A nanobody against a thioredoxin family protein

The target is a thioredoxin family protein from a Gemmatimonadota bacterium, possibly one domain of it: MADIELVFFCGCPHVDSARAHLREALNAAGRQDGWTEIDLDAPGVPDRVRDCPSPTVLVDGRDVEGPASGVVGRSCRMGGAPSVHTILRALEPVR

The starting nanobody is: QVQLQESGGGSVQAGGSLTLSCAASGYTTDIVQYGWFRQAPGKENEGVAAILLAGGRPTYADSVKGRFTISRDNAKDTVYLRMNSLKPEDTAIYYCASEEFDPETGDVSVYWGQGTQVTVSS

The predicted pose of the binder on its target:
Amino acid sequence: MADIELVFFCGCPHVDSARAHLREALNAAGRQDGWTEIDLDAPGVPDRVRDCPSPTVLVDGRDVEGPASGVVGRSCRMGGAPSVHTILRALEPVR
Amino acid sequence: QVQLQESGGGSVQAGGSLTLSCAASGYTTDIVQYGWFRQAPGKENEGVAAILLAGGRPTYADSVKGRFTISRDNAKDTVYLRMNSLKPEDTAIYYCASEEFDPETGDVSVYWGQGTQVTVSS
Repeated sequence: MADIELVFFCGCPHVDSARAHLREALNAAGRQDGWTEIDLDAPGVPDRVRDCPSPTVLVDGRDVEGPASGVVGRSCRMGGAPSVHTILRALEPVR
Repeated sequence: QVQLQESGGGSVQAGGSLTLSCAASGYTTDIVQYGWFRQAPGKENEGVAAILLAGGRPTYADSVKGRFTISRDNAKDTVYLRMNSLKPEDTAIYYCASEEFDPETGDVSVYWGQGTQVTVSS
């Protein structure tokens, strides 16, 4: 089963959309499990996600949006949260 | 219709400074953030700096951290990029971007300026 993480900070206006898109993608994939949330403003943030923008959805440690474009480090992602389609594609195995 | 007007670009010797400005007008919902991006010849667009309007949180690319400062003037709907210790590698067209977000619909719109050239001579 893929390991899913949501990296965010609370002041970013797109975090709620990210949660809604994740729930919808998991439902479409027939999954009832959740995801781990990593708050960039909390103590003890792992180095591997320290430079992720908010929101970032990771599936098995890989950003579902691919290499960042138009993103500045721990900024709030321009253009909003990853789409349901993008998340769902990342949850499906590649043949 | 949102319009972004950049200004302050130009030519400067390495080690010099420039301040870019971006004035926004015509927005119909809340602008929630601004960003500065740049594109050098033969390279992909690169995010340089961004600022959230709520709380004024700035963020910078590693390549400019410590040298560039993003700020805004709420009274004028203007965002600035102060660029110090300029290097030839900073030569690029610099673009301002703004984002409108409607929390009731979830609609996100990103607007771009026309760009301003910054040239840094060695």

The site consists of target His14, in a helix, and target loop residues 9 to 13, Asp41, Asp51 and 69 to 80. Numbering runs sequentially along each chain, not by an antibody scheme. Target residues are identified as such; all others belong to the nanobody.

Every structure and outcome here is computed, and none is measured. Each round applies substitutions to the best design so far, the current lead.

Round 1. Should we expect Ser98Trp, Phe101Leu and Val110Gln, all in CDR3, to boost binding?

Prediction: No, expect a steep decline. The variant has no reliable pose. In the current lead, Phe101 rests against target Pro13 and His14, Val110 against target Met78, and Ser98 has no stable contact. Tryptophan's bulk or glutamine's polarity could be disruptive, but the effects cannot be separated.

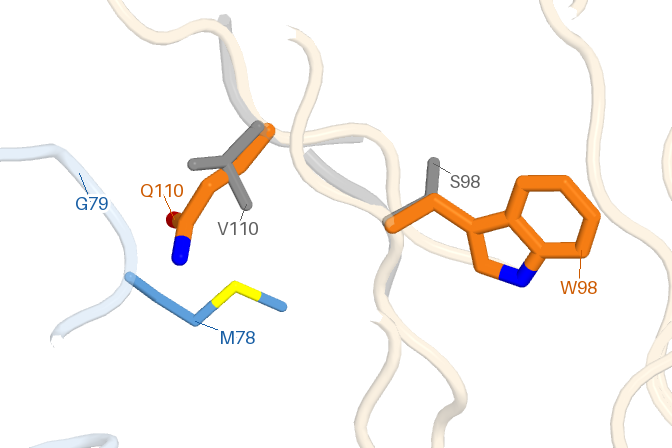
Val110Gln and Ser98Trp are overlaid on the earlier pose near target Met78 and Gly79, with old side chains gray, new ones orange and target residues blue. Throughout, dashed lines are the polar contacts of just the one model drawn; the text goes by what most predictions agree on, which may be fewer bonds.

Round 2. Do Arg57Lys in CDR2 and Ala97Arg and Ser98Gly in CDR3 improve affinity?

Prediction: No, much poorer affinity, with no dependable pose. Arg57 normally lies against target Phe9 and forms a salt bridge with target Asp41, despite the like charge of target Arg74 nearby. Lysine keeps the charge but lacks arginine's flat tip. Ala97 only grazes target Met78, where arginine may not fit, and glycine may loosen the loop. Any could contribute.

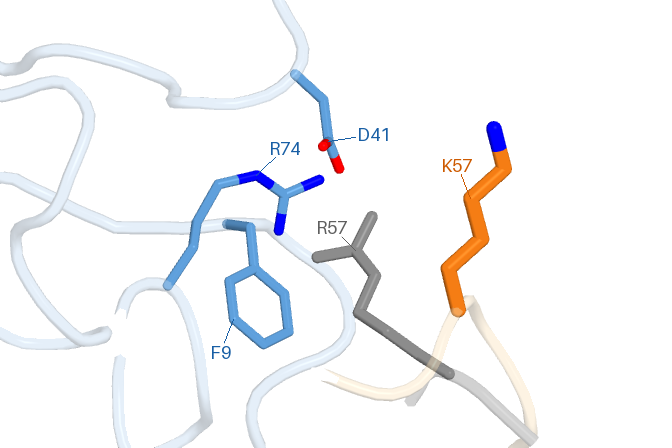
Arg57Lys is overlaid on the earlier pose beside target Phe9, Asp41 and Arg74.

Round 3. Say whether Val110Ser in CDR3 raises binding.

Prediction: It doesn't; it lowers it sharply. A small polar side chain replaces the valine against target Met78, and no credible pose emerges. Together with the glutamine in round 1, this suggests that the methionine needs a nonpolar partner here.

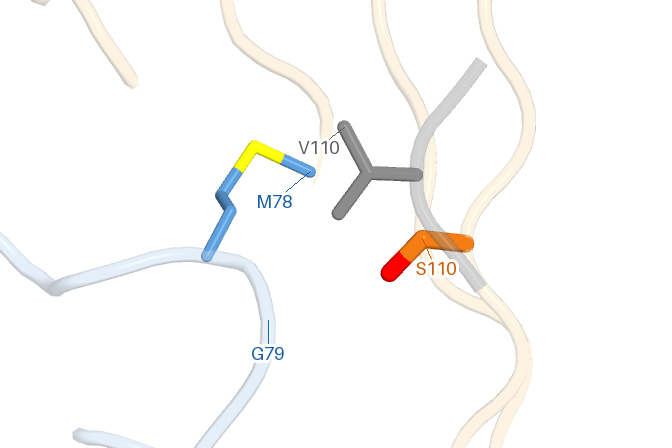
Val110Ser is shown with target Met78 and Gly79.

Round 4. Do Gly55Ile in CDR2 and Phe101Leu and Val108Pro in CDR3 enhance binding?

Prediction: Yes, they enhance binding, and all three enter the current lead. Leu101 keeps contact with target Pro13 and Pro108 with target Gly79, though both positions lose target His14 in this model. Ala97 now settles against target Met78, while position 55 still has no stable contact. Proline may stiffen CDR3 helpfully, but no single substitution can take the credit.

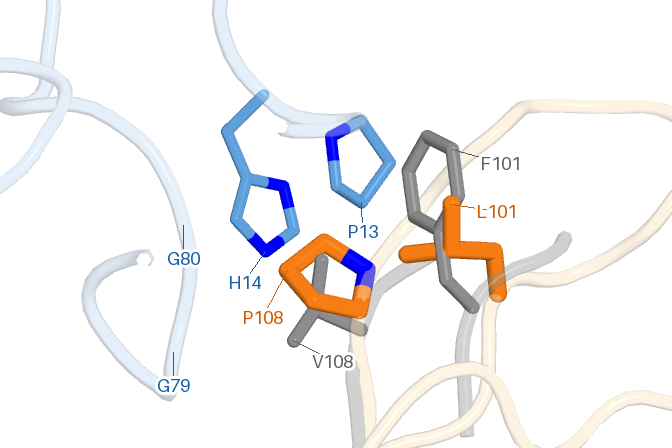
Val108Pro and Phe101Leu are shown with target Pro13, His14, Gly79 and Gly80.

Round 5. Does Gly56Asp in CDR2 make the nanobody bind more tightly or more loosely?

Prediction: More tightly, so Asp56 joins the current lead. Neither residue holds a contact with the target, which leaves the gain unexplained. An effect on loop shape or charge is possible.

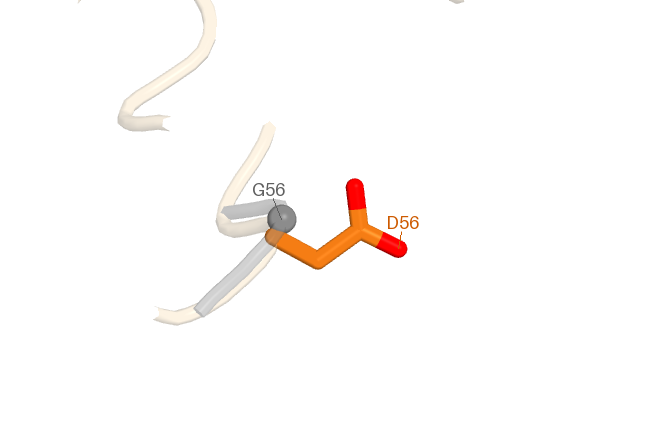
Gly56Asp is shown, with no target residue close enough to draw.

Round 6. Classify Glu100Ser in CDR3 as affinity-enhancing, affinity-reducing or neutral.

Prediction: Neutral. Neither side chain engages the target, so this negative charge seems dispensable. The current lead keeps Glu100.

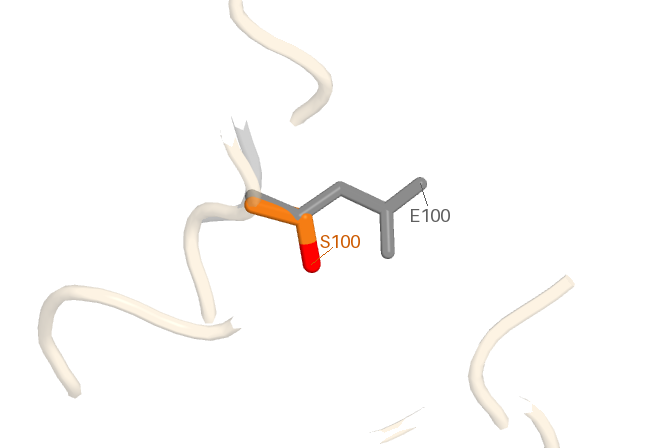
Glu100Ser is shown, with no target residue within drawing range.

Round 7. Should we expect Glu99Asn in CDR3 to boost binding?

Prediction: No, expect a large decline. Glu99 hydrogen-bonds to target His14 and the backbone of target Gly79. The shorter, uncharged asparagine keeps the histidine bond but turns to target Met78, touching it and bonding to its backbone. Ala97 loses target Met78, Leu101 loses target Pro13, and framework Gly47 loses its backbone bond to target Gly70. Glutamate's reach and charge may keep the wider interface aligned.

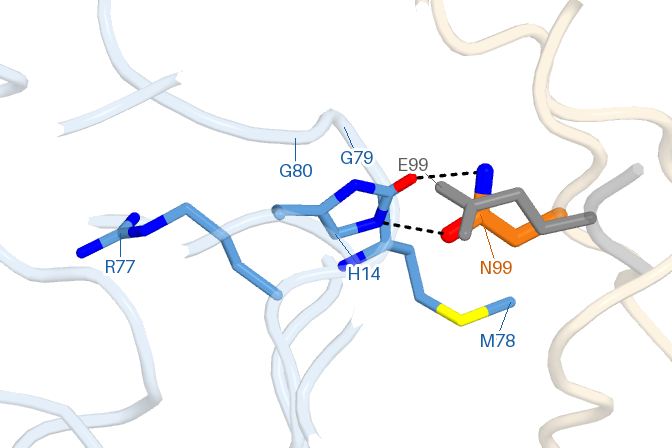
Glu99Asn is shown with target His14 and residues 77 to 80.

Round 8. Do Gln33Lys in CDR1, Thr59Ser in CDR2 and Leu101Ile in CDR3 improve affinity?

Prediction: No, far poorer affinity, and the pose is uncertain. Gln33 normally bonds to the backbone of target Cys76 and lies against that residue and target Met78; lysine would put a charge there. Serine removes a methyl group beside target Arg74 and Ser75, and isoleucine changes the shape facing target Pro13. Their individual costs are unknown.

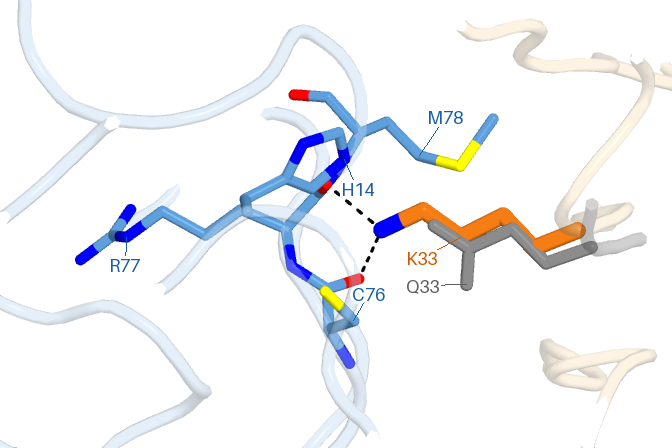
Gln33Lys is shown with target His14, Cys76, Arg77 and Met78.

Round 9. Say whether Gly35Arg in CDR1, Ala50Gly in CDR2 and Glu99Asp in CDR3 raise binding.

Prediction: They don't; they lower it greatly, leaving no trustworthy pose. Gly35 just brushes target Met78, so arginine may crowd it, while Ala50 has only a slight contact with target Ser75 to lose. Aspartate shortens the side chain spanning target His14 and Gly79. The cause remains unresolved.

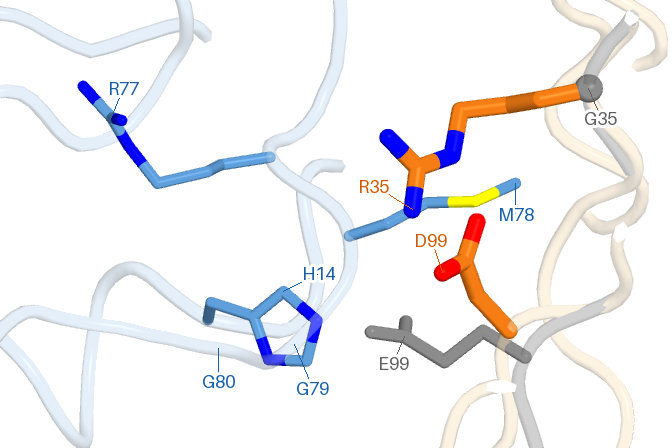
Glu99Asp and Gly35Arg are overlaid on the earlier pose near target His14 and residues 77 to 80.

Round 10. Does Ser109Thr in CDR3 enhance binding?

Prediction: No, binding is essentially unaltered. Although both its neighbors touch the target, position 109 has no lasting contact with or without the extra methyl group. Ser109 stays.

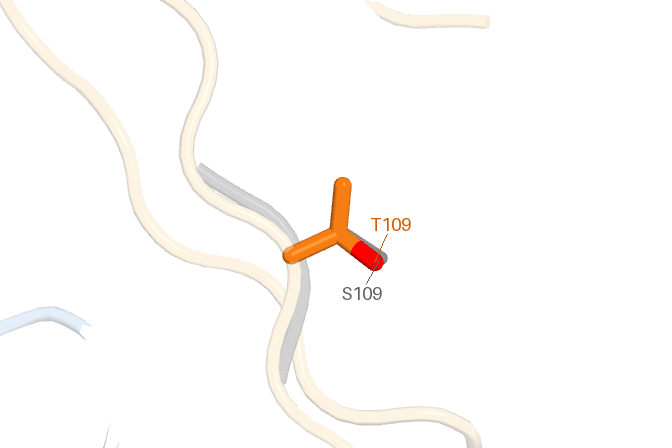
Ser109Thr is shown, with no target residue near enough to draw.

Round 11. Do Gln33Val in CDR1, Thr59Asn in CDR2 and Pro108His in CDR3 tighten or loosen binding?

Prediction: They loosen it greatly, and no convincing pose is found. Valine's side chain cannot hydrogen-bond to target Cys76. Asparagine alters the fit against target Arg74 and Ser75, and histidine replaces a rigid proline that, in the current lead, touches target His14 as well as Gly79. Each is a plausible cause.

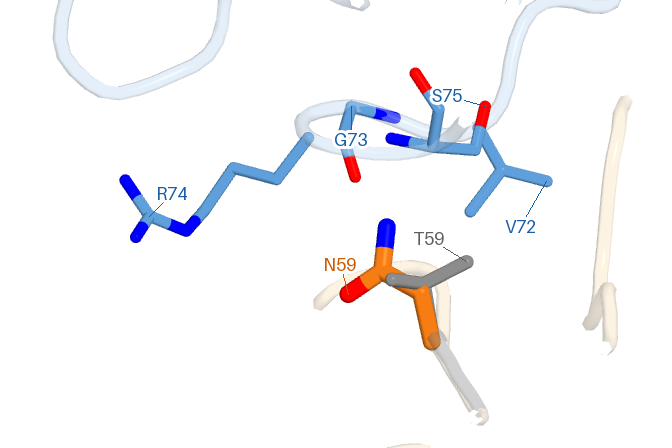
Thr59Asn is overlaid on the earlier pose beside target Val72, Gly73, Arg74 and Ser75.

Round 12. Classify the effect of Thr29Glu in CDR1 on affinity.

Prediction: Neutral. The added charge finds no target partner, and threonine has none either. The current lead retains Thr29.

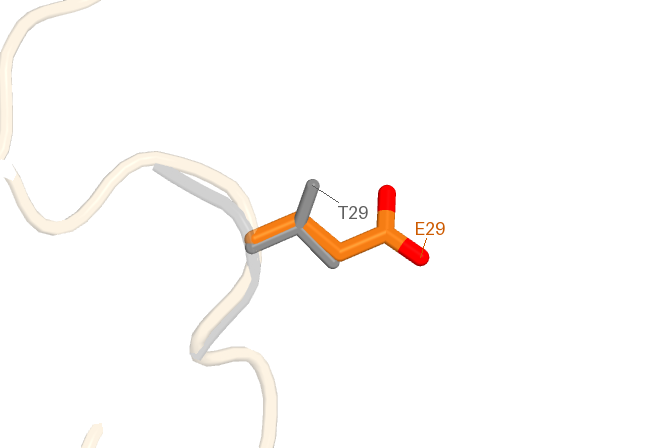
Thr29Glu is shown, with no target residue close enough to appear.

Round 13. Should we expect Arg57Val in CDR2 to boost binding?

Prediction: No, expect a steep decline. Short, uncharged valine loses both target Phe9 and the salt bridge to target Asp41. Framework hydrogen bonds also vanish, from Glu44 to target Ser69 and from Gly47 to target Gly70. Arginine's contacts apparently outweigh any repulsion from target Arg74.

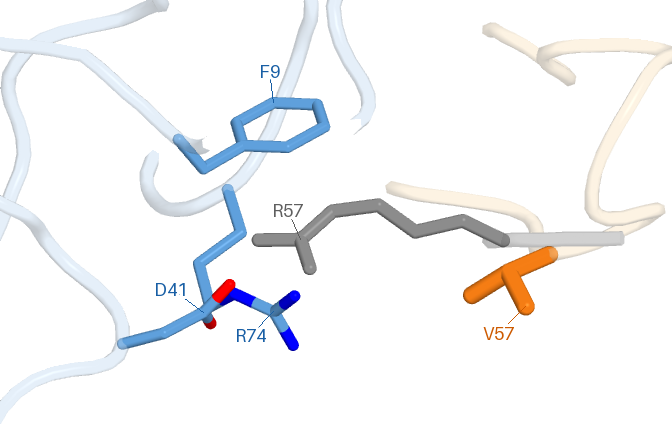
Arg57Val is shown with target Phe9, Asp41 and Arg74.

Round 14. Does Ile55Leu in CDR2 improve affinity?

Prediction: No, about equal affinity. Isoleucine skims target Phe9, Cys10 and Gly11, whereas leucine sits more firmly against target Phe9 and Gly11. Closer contact brings no evident benefit, and Ile55 stays.

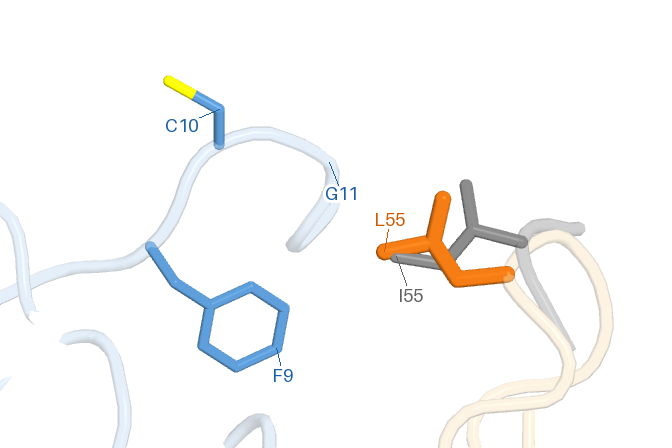
Ile55Leu is shown with target Phe9, Cys10 and Gly11.

Round 15. Say whether Thr59Val in CDR2 and Glu99Asp and Pro108Leu in CDR3 raise binding.

Prediction: They don't; they lower it sharply. Val59 preserves the contacts with target Arg74 and Ser75. Asp99 still bonds to target His14 and touches target Met78, but both it and Leu108 lose target Gly79. Glu44, Ala97 and Leu101 also lose their partners. The resemblance to round 7 suggests that length matters at 99 even with the charge kept, though aspartate is not tested alone.

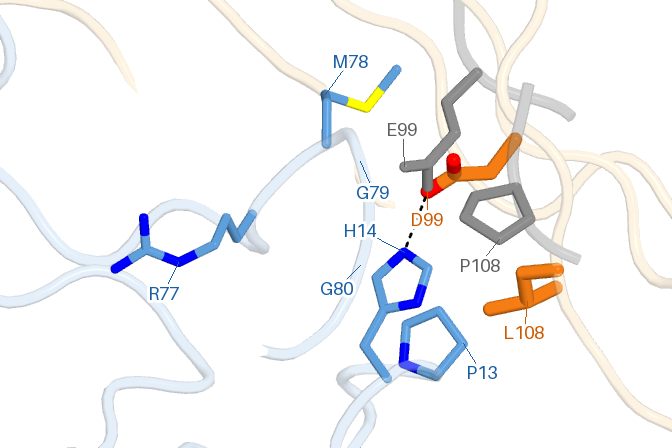
Glu99Asp and Pro108Leu are shown with target Pro13, His14 and residues 77 to 80.

Round 16. Does Leu52Phe in CDR2 enhance binding?

Prediction: No, it greatly reduces binding. Leucine touches target Phe9 and Pro13; phenylalanine trades the proline for target Cys76. Ile55 gains contact with target Gly11 and Glu99 a bond to the backbone of target Gly80, but Glu44 loses target Ser69 and Leu101 loses target Pro13. The larger ring probably shifts how the nanobody sits.

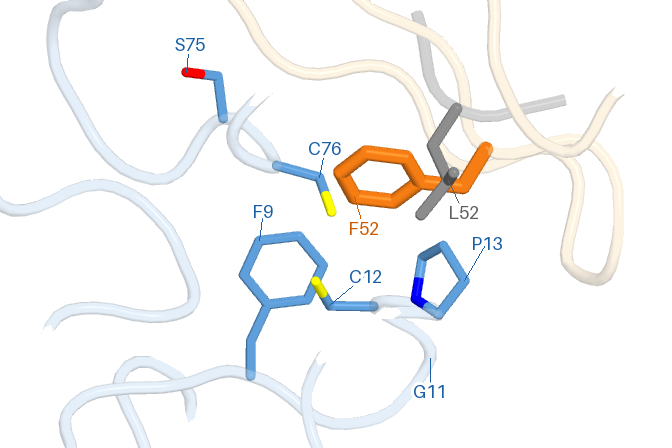
Leu52Phe is shown with target Phe9, Gly11, Cys12, Pro13, Ser75 and Cys76.

Round 17. Does Arg57Gly in CDR2 tighten or loosen binding?

Prediction: It loosens it greatly. As with valine, target Phe9 and Asp41 are released and the Glu44 and Gly47 bonds disappear. Ala97 also leaves target Met78, and a new bond from Glu99 to the backbone of target Gly80 does not compensate. Arg57 appears to anchor the pose.

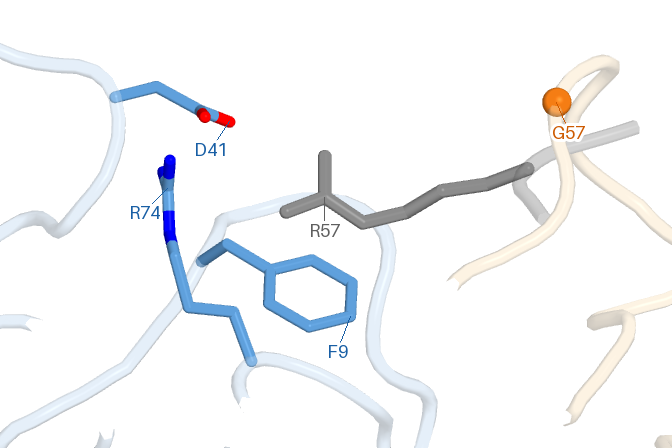
Arg57Gly is shown with target Phe9, Asp41 and Arg74.

The best design carries Gly55Ile, Gly56Asp, Phe101Leu and Val108Pro. It has a confidently modelled interface and is predicted to bind far better than the starting nanobody: QVQLQESGGGSVQAGGSLTLSCAASGYTTDIVQYGWFRQAPGKENEGVAAILLAIDRPTYADSVKGRFTISRDNAKDTVYLRMNSLKPEDTAIYYCASEELDPETGDPSVYWGQGTQVTVSS

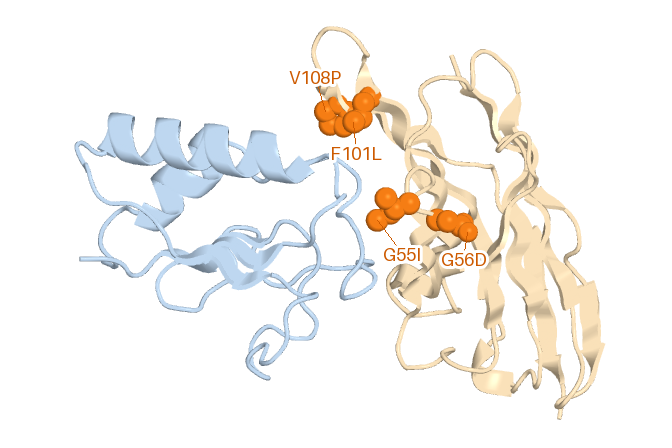
The final complex shows the target in pale blue, the nanobody in pale orange and the side chains that differ from the start as orange spheres.

Against this target, the predictions favor a long, positive arginine at 57 for target Phe9 and Asp41, a full-length glutamate at 99 for target His14 and Gly79, a nonpolar valine at 110 for target Met78, and a moderately sized leucine at 52 for target Phe9 and Pro13. They also favor Asp56 and, as a group, Ile55, Leu101 and Pro108.

Gln33, Thr59 and Ala97 seem worth keeping, though none is varied alone. The modelled framework contributes too: Phe37 meets target Gly70 and Met78, Glu44 bonds to target Ser69, and Asn45 and Gly47 make backbone bonds to target Gly70. Positions 29, 100 and 109 tolerate the changes tried. The predictions argue against shortening 57 or 99, making 110 polar, or placing a bulky ring at 52.